# Antibody Substitutions on a PaREP1 Domain Protein

## The surface and the starting binder

The surface covered here is a patch of helices and loops, rich in acidic side chains, with small greasy areas between them and some basic residues toward one edge. It belongs to a PaREP1 domain containing protein from Thermoproteaceae. The binder is an antibody Fv, made of a VH and a VL domain. Everything below, structures and effects alike, was computed by a prediction model; nobody measured binding.

Target sequence: MDGGSVVIELEKPWRDPEGYRRGRLLEAKYEAELALKFLEEGLYRNAAGKAFQAWKALLAALAVEHRDKLAERFKGVRTTRDGRRVHLADFVAAFMPTGYMLAVAKDLEEVAGLSLYDLTNLALSLHEFQYNGLDKSGVYSRYPFIDLVVEDIKRVANAVFEILRERNARYISK

Starting binder: VH: QVQLVQSGAEVKKPGSSVKVSCKASGYIVNLFILNWVRQAPGQGLEWMGRVYFSNGKADYAEKFKKRVTITADKSTSTAYMELSSLRSEDTAVYYCARISLYAYGLGYWGQGTLVTVSS VL: EIVLTQSPDFQSVTPKEKVTITCSANSALSRVYWYQQKPDQSPKLWVHGTKYLVSGVPSRFSGSGSGTDFTLTINSLEAEDAATYYCHHYYNYIGTFGGGTKVEIK

In silico complex, binder last:
Amino acid sequence: MDGGSVVIELEKPWRDPEGYRRGRLLEAKYEAELALKFLEEGLYRNAAGKAFQAWKALLAALAVEHRDKLAERFKGVRTTRDGRRVHLADFVAAFMPTGYMLAVAKDLEEVAGLSLYDLTNLALSLHEFQYNGLDKSGVYSRYPFIDLVVEDIKRVANAVFEILRERNARYISK
Amino acid sequence: QVQLVQSGAEVKKPGSSVKVSCKASGYIVNLFILNWVRQAPGQGLEWMGRVYFSNGKADYAEKFKKRVTITADKSTSTAYMELSSLRSEDTAVYYCARISLYAYGLGYWGQGTLVTVSS
Amino acid sequence: EIVLTQSPDFQSVTPKEKVTITCSANSALSRVYWYQQKPDQSPKLWVHGTKYLVSGVPSRFSGSGSGTDFTLTINSLEAEDAATYYCHHYYNYIGTFGGGTKVEIK
Repeated sequence: MDGGSVVIELEKPWRDPEGYRRGRLLEAKYEAELALKFLEEGLYRNAAGKAFQAWKALLAALAVEHRDKLAERFKGVRTTRDGRRVHLADFVAAFMPTGYMLAVAKDLEEVAGLSLYDLTNLALSLHEFQYNGLDKSGVYSRYPFIDLVVEDIKRVANAVFEILRERNARYISK
Repeated sequence: QVQLVQSGAEVKKPGSSVKVSCKASGYIVNLFILNWVRQAPGQGLEWMGRVYFSNGKADYAEKFKKRVTITADKSTSTAYMELSSLRSEDTAVYYCARISLYAYGLGYWGQGTLVTVSS
Repeated sequence: EIVLTQSPDFQSVTPKEKVTITCSANSALSRVYWYQQKPDQSPKLWVHGTKYLVSGVPSRFSGSGSGTDFTLTINSLEAEDAATYYCHHYYNYIGTFGGGTKVEIK
């Protein structure tokens, strides 16, 4: 085994932005459903991870829809591991690096008609909980008690479902 | 069912203030912004400003910036638009409105609140 | 600042005739939205994304245009179409409305 780079579908949003967007919306739906299933089973770290992945996928779909807004902040090019040069805004939409998610959410709020920043903070806290568990000291994280995690998982998952429901509903003018 | 229900009609004297409410229901209000639009009799639509329920941030049209305050109370799902130093030309129907995520236009409107400014 | 100019301000049109409403912008826009408003009613979103009819809008309506010039057309006017029509553009959901076009049945 040569251990070389894995070919990743890095040009999906720049090659087929509508297909990428639809794929991320579908991913968001399934991950949010899994989050609630794991929550019912008491698998709290797994549930938190799925809620985070659902929100990240939703943010990626919105990033593609509003690529031009993101290009105002995310300028220039990034070289991927396989040597491909992509515009930074497209790189961000494709990979949604955890460290950029708040900046993406802040920018998207200006154009999407949605309040994304606070829920992105919740999703990031759930991501930390997935890996680190409870901080019973109460000093270093917001999750000293599991009921707070359960509440935030539900908030994130329900927000995903609400946004997806409205995007699929036909508006009927009276 | 998304609904935006506004407070009732008001009659005001010049120089006073009016505060119109808009109660939102049928959706997660913290996910959305709410817009305010007015319409003077026989005139067109005029965007006044918007507010986020999540954090209370508000943005205003330049024309109204010095006289309008838009607020939101997420605990009651109610937004408020207050217009001060009223003049006769502020006589109008005031609407709250929210986007439709399906169409991205203003798909949901309150019933309107007539504010009459007269002696 | 974006300014939308609608023309004409007013039309009185024989039933079954074609109605054309224009919306001109002072700079290029990616898209516009159209609203229908009847007396004593709230505006209704009618056309979105320049050309897409909202669900329930009759197929006799169509939207078109690009750049600075956009058009709403009613191919064969019906009595129920008598209303005022507004074009609308927004960025960051801060928007500008056209002045409106009132359409009456002659």

Numbering runs sequentially along each chain, so it will not match the usual antibody schemes.

The acids include target E65, E72, E109, E110, E162 and E166; the greasy spots include L114 and I163. In the starting model, VH did most of the work. VH L31, F32 and L101 packed into the greasy areas, VH R98 formed a salt bridge with target E166, and VH Y52 and S54 made hydrogen bonds to E109 and S115. VL contributed mainly Y91 and Y93. Each round below was compared with the parent, meaning the best design so far.

## Round 1: VH F32Y and VH I33Y

The predicted affinity of the variant with VH F32Y and I33Y, set against the parent, came out far behind. The parent stayed. VH F32 had packed on target L114 and E166, and VH I33 on G113. Neither new tyrosine settled into a position the model could support, so the contacts cannot explain the loss. Two added hydroxyls may have suited this packed area poorly, but the round cannot say which one mattered.

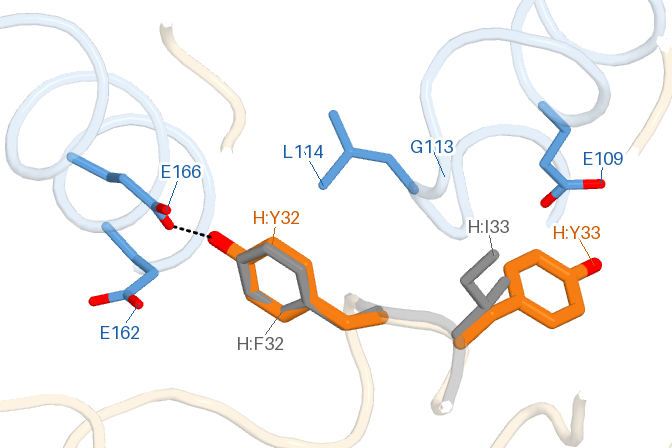
Close-up of VH F32Y and I33Y, with the old side chains in gray, the new ones in orange and target residues E109, G113, L114, E162 and E166 in blue. Throughout, dashed lines are the polar contacts of just the one model drawn; the discussion ignores those that don't recur across predictions.

## Round 2: VH Y52L

Change: VH Y52L. Predicted effect on the binder's hold on the target: looser. The parent was kept. The side chain of VH Y52 had made a hydrogen bond to the backbone of target E109; L52 packed on S115 instead. Leucine's side chain cannot form hydrogen bonds, and losing that one probably cost more than the new packing returned.

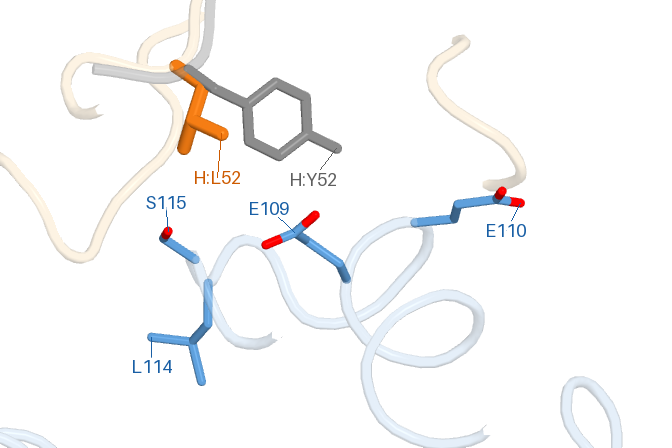
Close-up of VH Y52L with target residues E109, E110, L114 and S115.

## Round 3: VL Y93W

The VL Y93W variant probably bound about as strongly as the parent, which was retained. VL Y93 had made a hydrogen bond to the backbone of target V111 and packed on V111, A112 and G113. W93 gave all that up for a light touch on E110. The even result suggests that the tyrosine's contacts had been worth little.

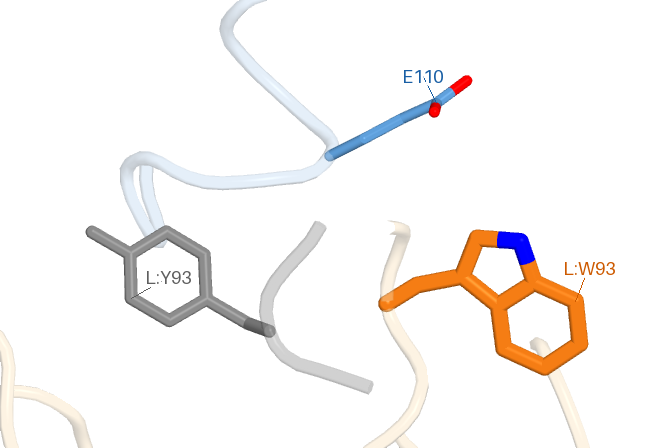
Close-up of VL Y93W, the old binder laid onto the new pose, with target residue E110.

## Round 4: VL N92G

The effect of VL N92G on binding was predicted to be roughly neutral, and the parent stayed in place. VL N92 had only grazed target K69, E110 and V111. With glycine, the backbone there formed a hydrogen bond with the backbone of E110, while VH F32 lost its packing on E166. The gain and the loss may have offset each other.

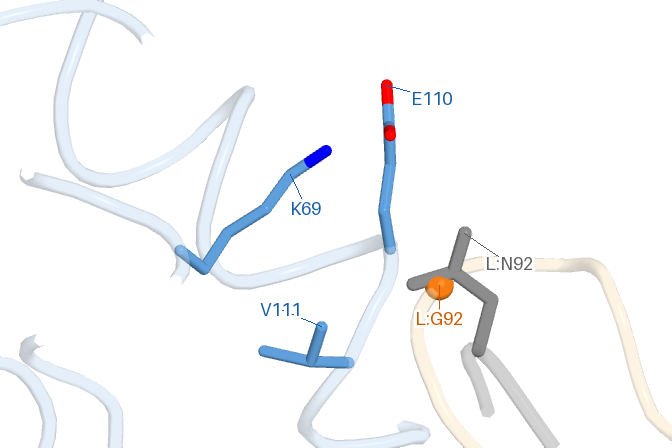
Close-up of VL N92G with target residues K69, E110 and V111.

## Round 5: VH I33L and VL Y93F

Carrying VH I33L and VL Y93F, the binder was predicted to form an interaction with the target that about matched that of the parent. Neither substitution was adopted. VH L33 still packed on target G113, as I33 had. VL F93 left V111, A112 and G113 and packed on E110, and VL L45 gained packing on Y171. Isoleucine and leucine are alike in size and greasiness, which fits a small effect at VH 33.

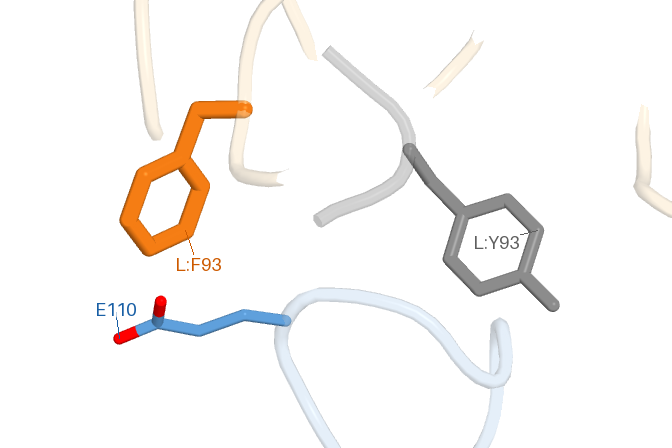
Close-up of VL Y93F, the old binder laid onto the new pose, with target residue E110.

## Round 6: VL Y93K

In the VL Y93K variant, recognition of the target was predicted to be better, and this design became the parent. The tyrosine's contacts with target V111, A112 and G113 disappeared, and K93 merely grazed E110. Contact alone would not have forecast a gain. A likely reason is charge: a positive lysine near an acidic residue should be favorable even without a defined salt bridge.

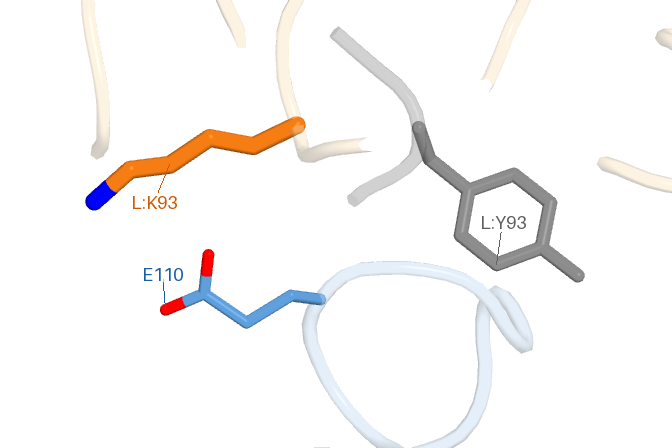
Close-up of VL Y93K, the old binder laid onto the new pose, with target residue E110.

## Round 7: VH I33Q

The predicted affinity of the VH I33Q variant, set against the new parent, came out ahead, so it became the parent in turn. VH I33 had packed on target G113 and shared a backbone-to-backbone hydrogen bond with it. Q33 kept both, and its side chain added hydrogen bonds to the backbones of E109 and L114. VH Y52 also gained packing on S115. Glutamine's polar end probably satisfied backbone groups that isoleucine could not.

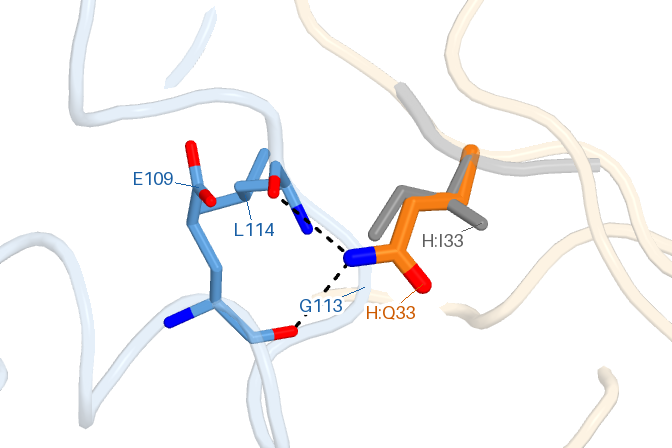
Close-up of VH I33Q with target residues E109, G113 and L114.

## Round 8: VH G107Y and VL V54T

Change: VH G107Y with VL V54T. Predicted effect on the binder's hold on the target: neither clearly tighter nor looser. The parent carried on. The backbone of VH G107 had made a hydrogen bond to target Y171; Y107 instead made hydrogen bonds to S173, including its backbone. VL V54 had packed on Y171, whereas T54 found no stable partner. VL S30 gained packing on D68, and VL K44 lost packing on K174. Gains and losses may have balanced.

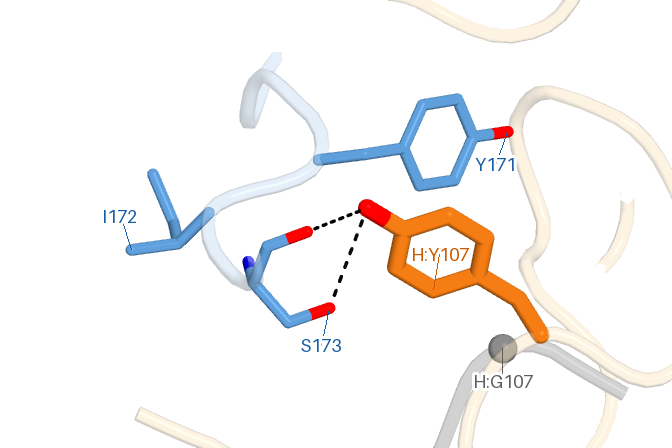
Close-up of VH G107Y with target residues Y171, I172 and S173.

## Round 9: VH I99K

The VH I99K variant probably bound about as strongly, and the parent was unchanged. VH I99 had packed on target A112 and G113. K99 kept the packing on G113, and its side chain made a hydrogen bond to the backbone of V111. Elsewhere, VL R31 gained a salt bridge with D68 and VL K44 lost its packing on K174. At VH 99, a polar contact seems to have replaced a greasy one at little net cost.

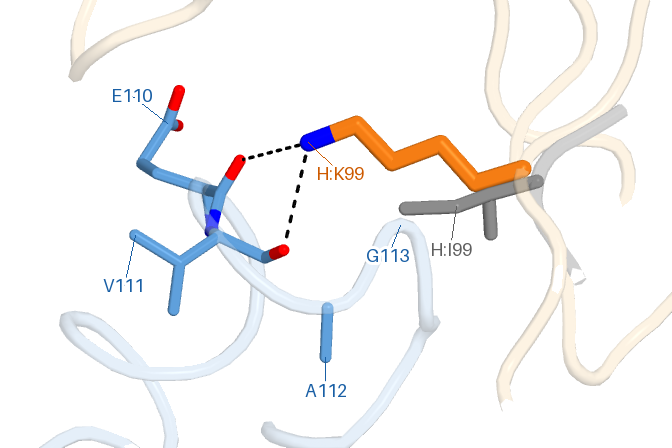
Close-up of VH I99K with target residues E110, V111, A112 and G113.

## Round 10: VH L31M

The effect of VH L31M on binding was predicted to be negative, and the parent was kept. M31 retained everything L31 had: the backbone-to-backbone hydrogen bond with target S115 and the packing on A159 and E162. It even added packing on I163, and VH K57 no longer crowded the like-charged target K106. The contacts do not explain this loss.

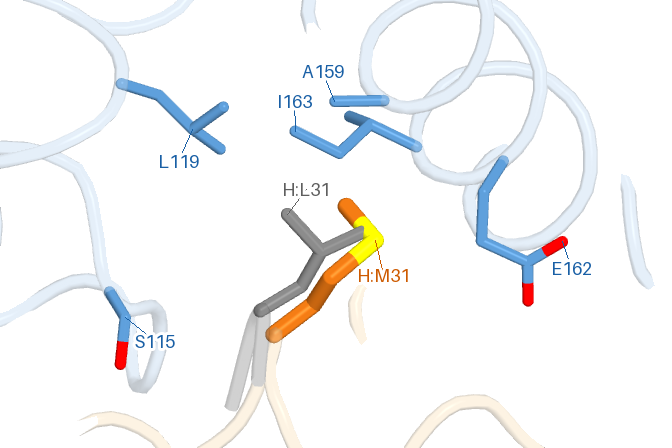
Close-up of VH L31M with target residues S115, L119, A159, E162 and I163.

## Round 11: VH S100N

Carrying VH S100N, the binder was predicted to form an interaction with the target that roughly matched that of the parent, which remained. VH S100 had only brushed target Y171, while the larger N100 packed on it. The extra contact apparently added little.

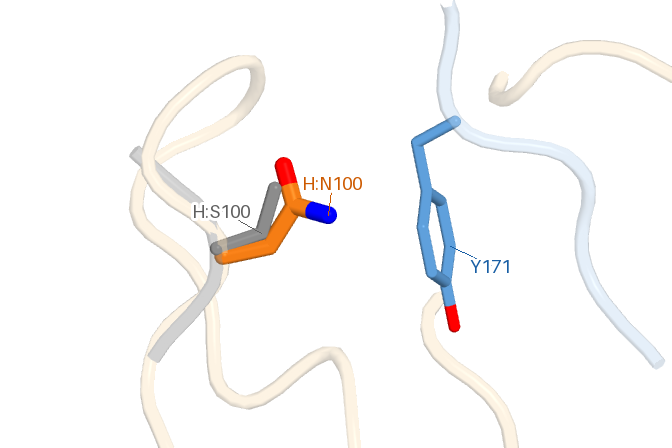
Close-up of VH S100N with target residue Y171.

## Round 12: VH N30R and VL S55N

In the variant with VH N30R and VL S55N, recognition of the target was predicted to be about intact. The parent was not replaced. VH N30 had lightly touched target S115; R30 came close to R155, another positive charge. VL S55 lost its hydrogen bond to R170, leaving N55 with loose contacts to R170 and S173. Relief of the like-charge approach between VH K57 and target K106 may have compensated.

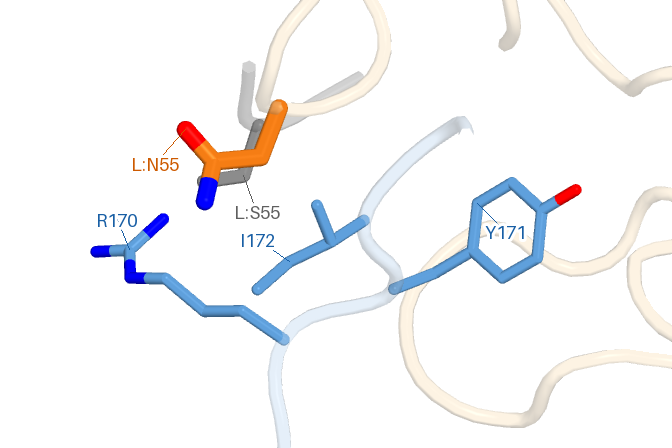
Close-up of VL S55N with target residues R170, Y171 and I172.

## Round 13: VH F32Y and VL K93R

The predicted affinity of the variant with VH F32Y and VL K93R, set against the parent, came out behind, and the parent held. VH Y32 kept its packing on target L114 and exchanged packing on E166 for a hydrogen bond to it. At VL 93, neither lysine nor arginine had a stable contact in this comparison. The backbone of VH L101 gained a hydrogen bond to E166, and the like charges of VH K57 and target K106 moved apart. These contacts do not account for the drop, nor can it be assigned to one substitution.

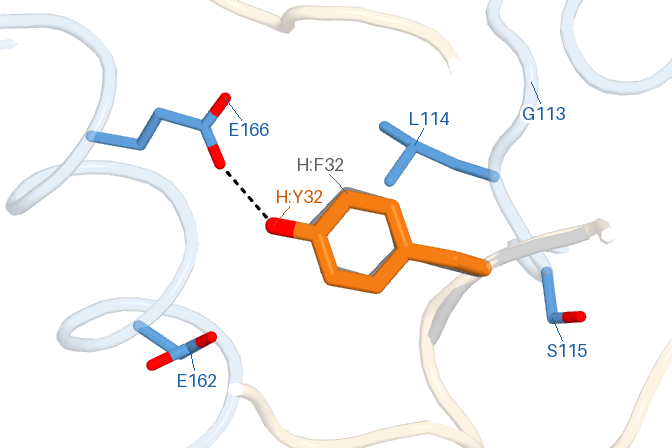
Close-up of VH F32Y with target residues G113, L114, S115, E162 and E166.

## Round 14: VH Y102Q and VL Y91W

Change: VH Y102Q with VL Y91W. Predicted effect on the binder's hold on the target: tighter. The pair was carried forward as the parent. VH Y102 had only loose contacts; the side chain of Q102 made hydrogen bonds to the backbones of target E166, R167, A169 and Y171 and packed on R167 and Y171. VL W91 kept the hydrogen bond to E72 that Y91 had made, and added packing on D68, K69, E72 and V111. VL R31 also reached H66 and D68, VL K93 packed on E110, and VH D59 no longer sat near the like-charged E110. Both sites gained contact, so the credit cannot be divided.

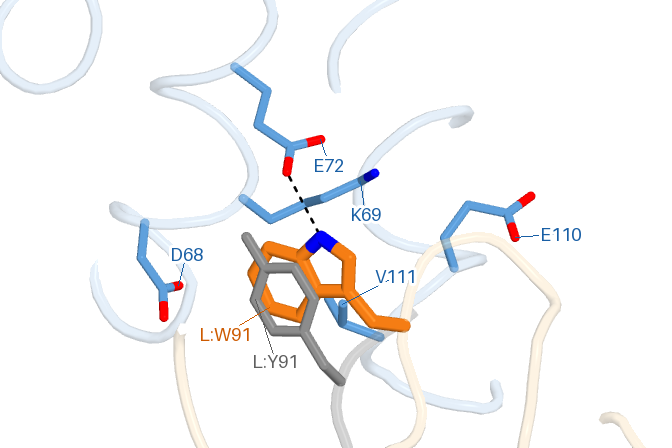
Close-up of VL Y91W with target residues D68, K69, E72, E110 and V111.

## Round 15: VL S30Y

The VL S30Y variant probably bound about as strongly as the parent, which stayed. VL S30 had touched target D68 lightly, and Y30 packed on it. The backbone of VL K93 also gained a hydrogen bond with the backbone of E110. Since VL R31 already paired with D68, more contact there may have added little.

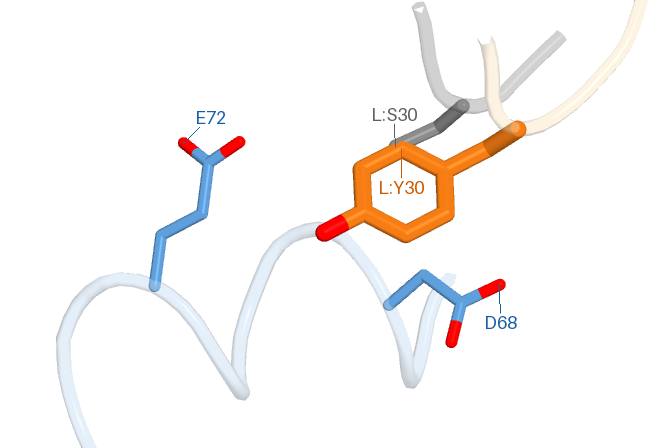
Close-up of VL S30Y with target residues D68 and E72.

## Round 16: VH F32L and VL S55Q

The effect of VH F32L with VL S55Q on binding was predicted to be negative, and the parent stood. VH F32 had packed on target L114 and E166; L32 made only slight contact with G113 and L114. VL Q55 touched much the same residues as S55. VH I28, L31 and Y52 gained contacts, while VH Q33 lost its hydrogen bond to the backbone of L114 and VH L101 its packing on I163. The smaller, non-aromatic leucine probably filled the site less well, though the pair was not separated.

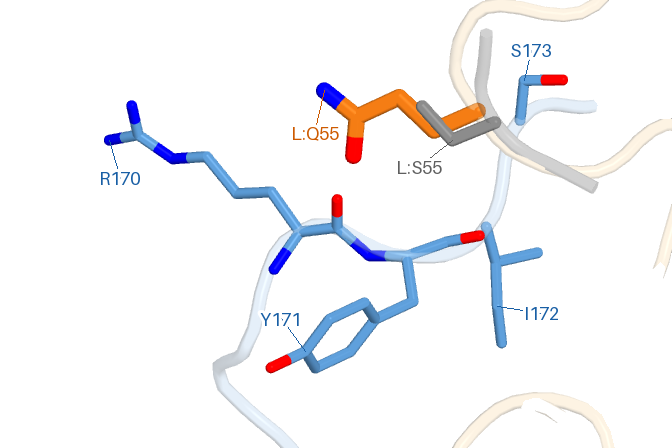
Close-up of VL S55Q with target residues R170, Y171, I172 and S173.

## The best design

The best predicted design was the parent from round 14, carrying VL Y93K, VH I33Q, VH Y102Q and VL Y91W. It was predicted to bind far better than the starting binder.

Final binder: VH: QVQLVQSGAEVKKPGSSVKVSCKASGYIVNLFQLNWVRQAPGQGLEWMGRVYFSNGKADYAEKFKKRVTITADKSTSTAYMELSSLRSEDTAVYYCARISLQAYGLGYWGQGTLVTVSS VL: EIVLTQSPDFQSVTPKEKVTITCSANSALSRVYWYQQKPDQSPKLWVHGTKYLVSGVPSRFSGSGSGTDFTLTINSLEAEDAATYYCHHYWNKIGTFGGGTKVEIK

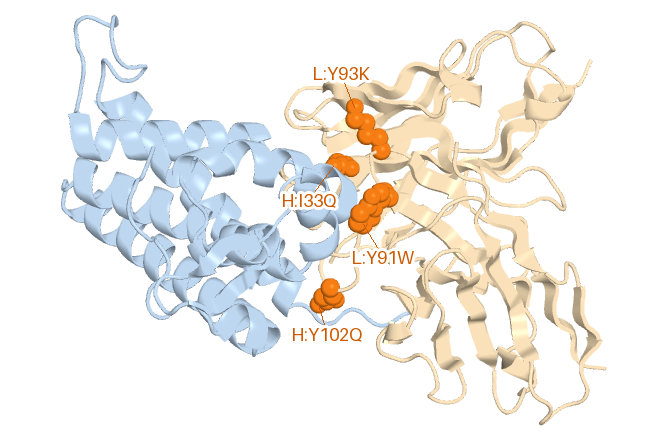
The whole final complex, target in pale blue and binder in pale orange, with side chains that differ from the start shown as orange spheres.

## What this target wants from a binder

The predictions favor a greasy VH core with polar groups around it. VH 31 favored leucine over methionine, for reasons the contacts do not show. VH 32 favored phenylalanine: tyrosine and leucine both appeared only in losing variants, though always alongside another substitution. VH 52 favored a tyrosine that can make hydrogen bonds near target E109.

At VH 33, glutamine was favored on its own merits, probably because it reaches backbone groups while keeping the contact with target G113. Glutamine at VH 102 and tryptophan at VL 91 were favored as a pair, so their separate worth is unknown.

Charge matters too. Lysine at VL 93 was favored near target E110, whereas tryptophan there was neutral, as was phenylalanine in a paired change. In the final model, VH R50, VH R98 and VL R31 formed salt bridges with target E110, E166 and D68. None of the three was varied, but keeping them is sensible. By the same logic, it is prudent to avoid acidic side chains facing the target's acids, and added positive charge near its R155.

VH 99, VH 100, VL 30 and VL 92 tolerated the single changes tried, so they look like places for modest variation. The broader lesson is that more contact did not always mean a better prediction: what favored a design was chemistry matched to its place.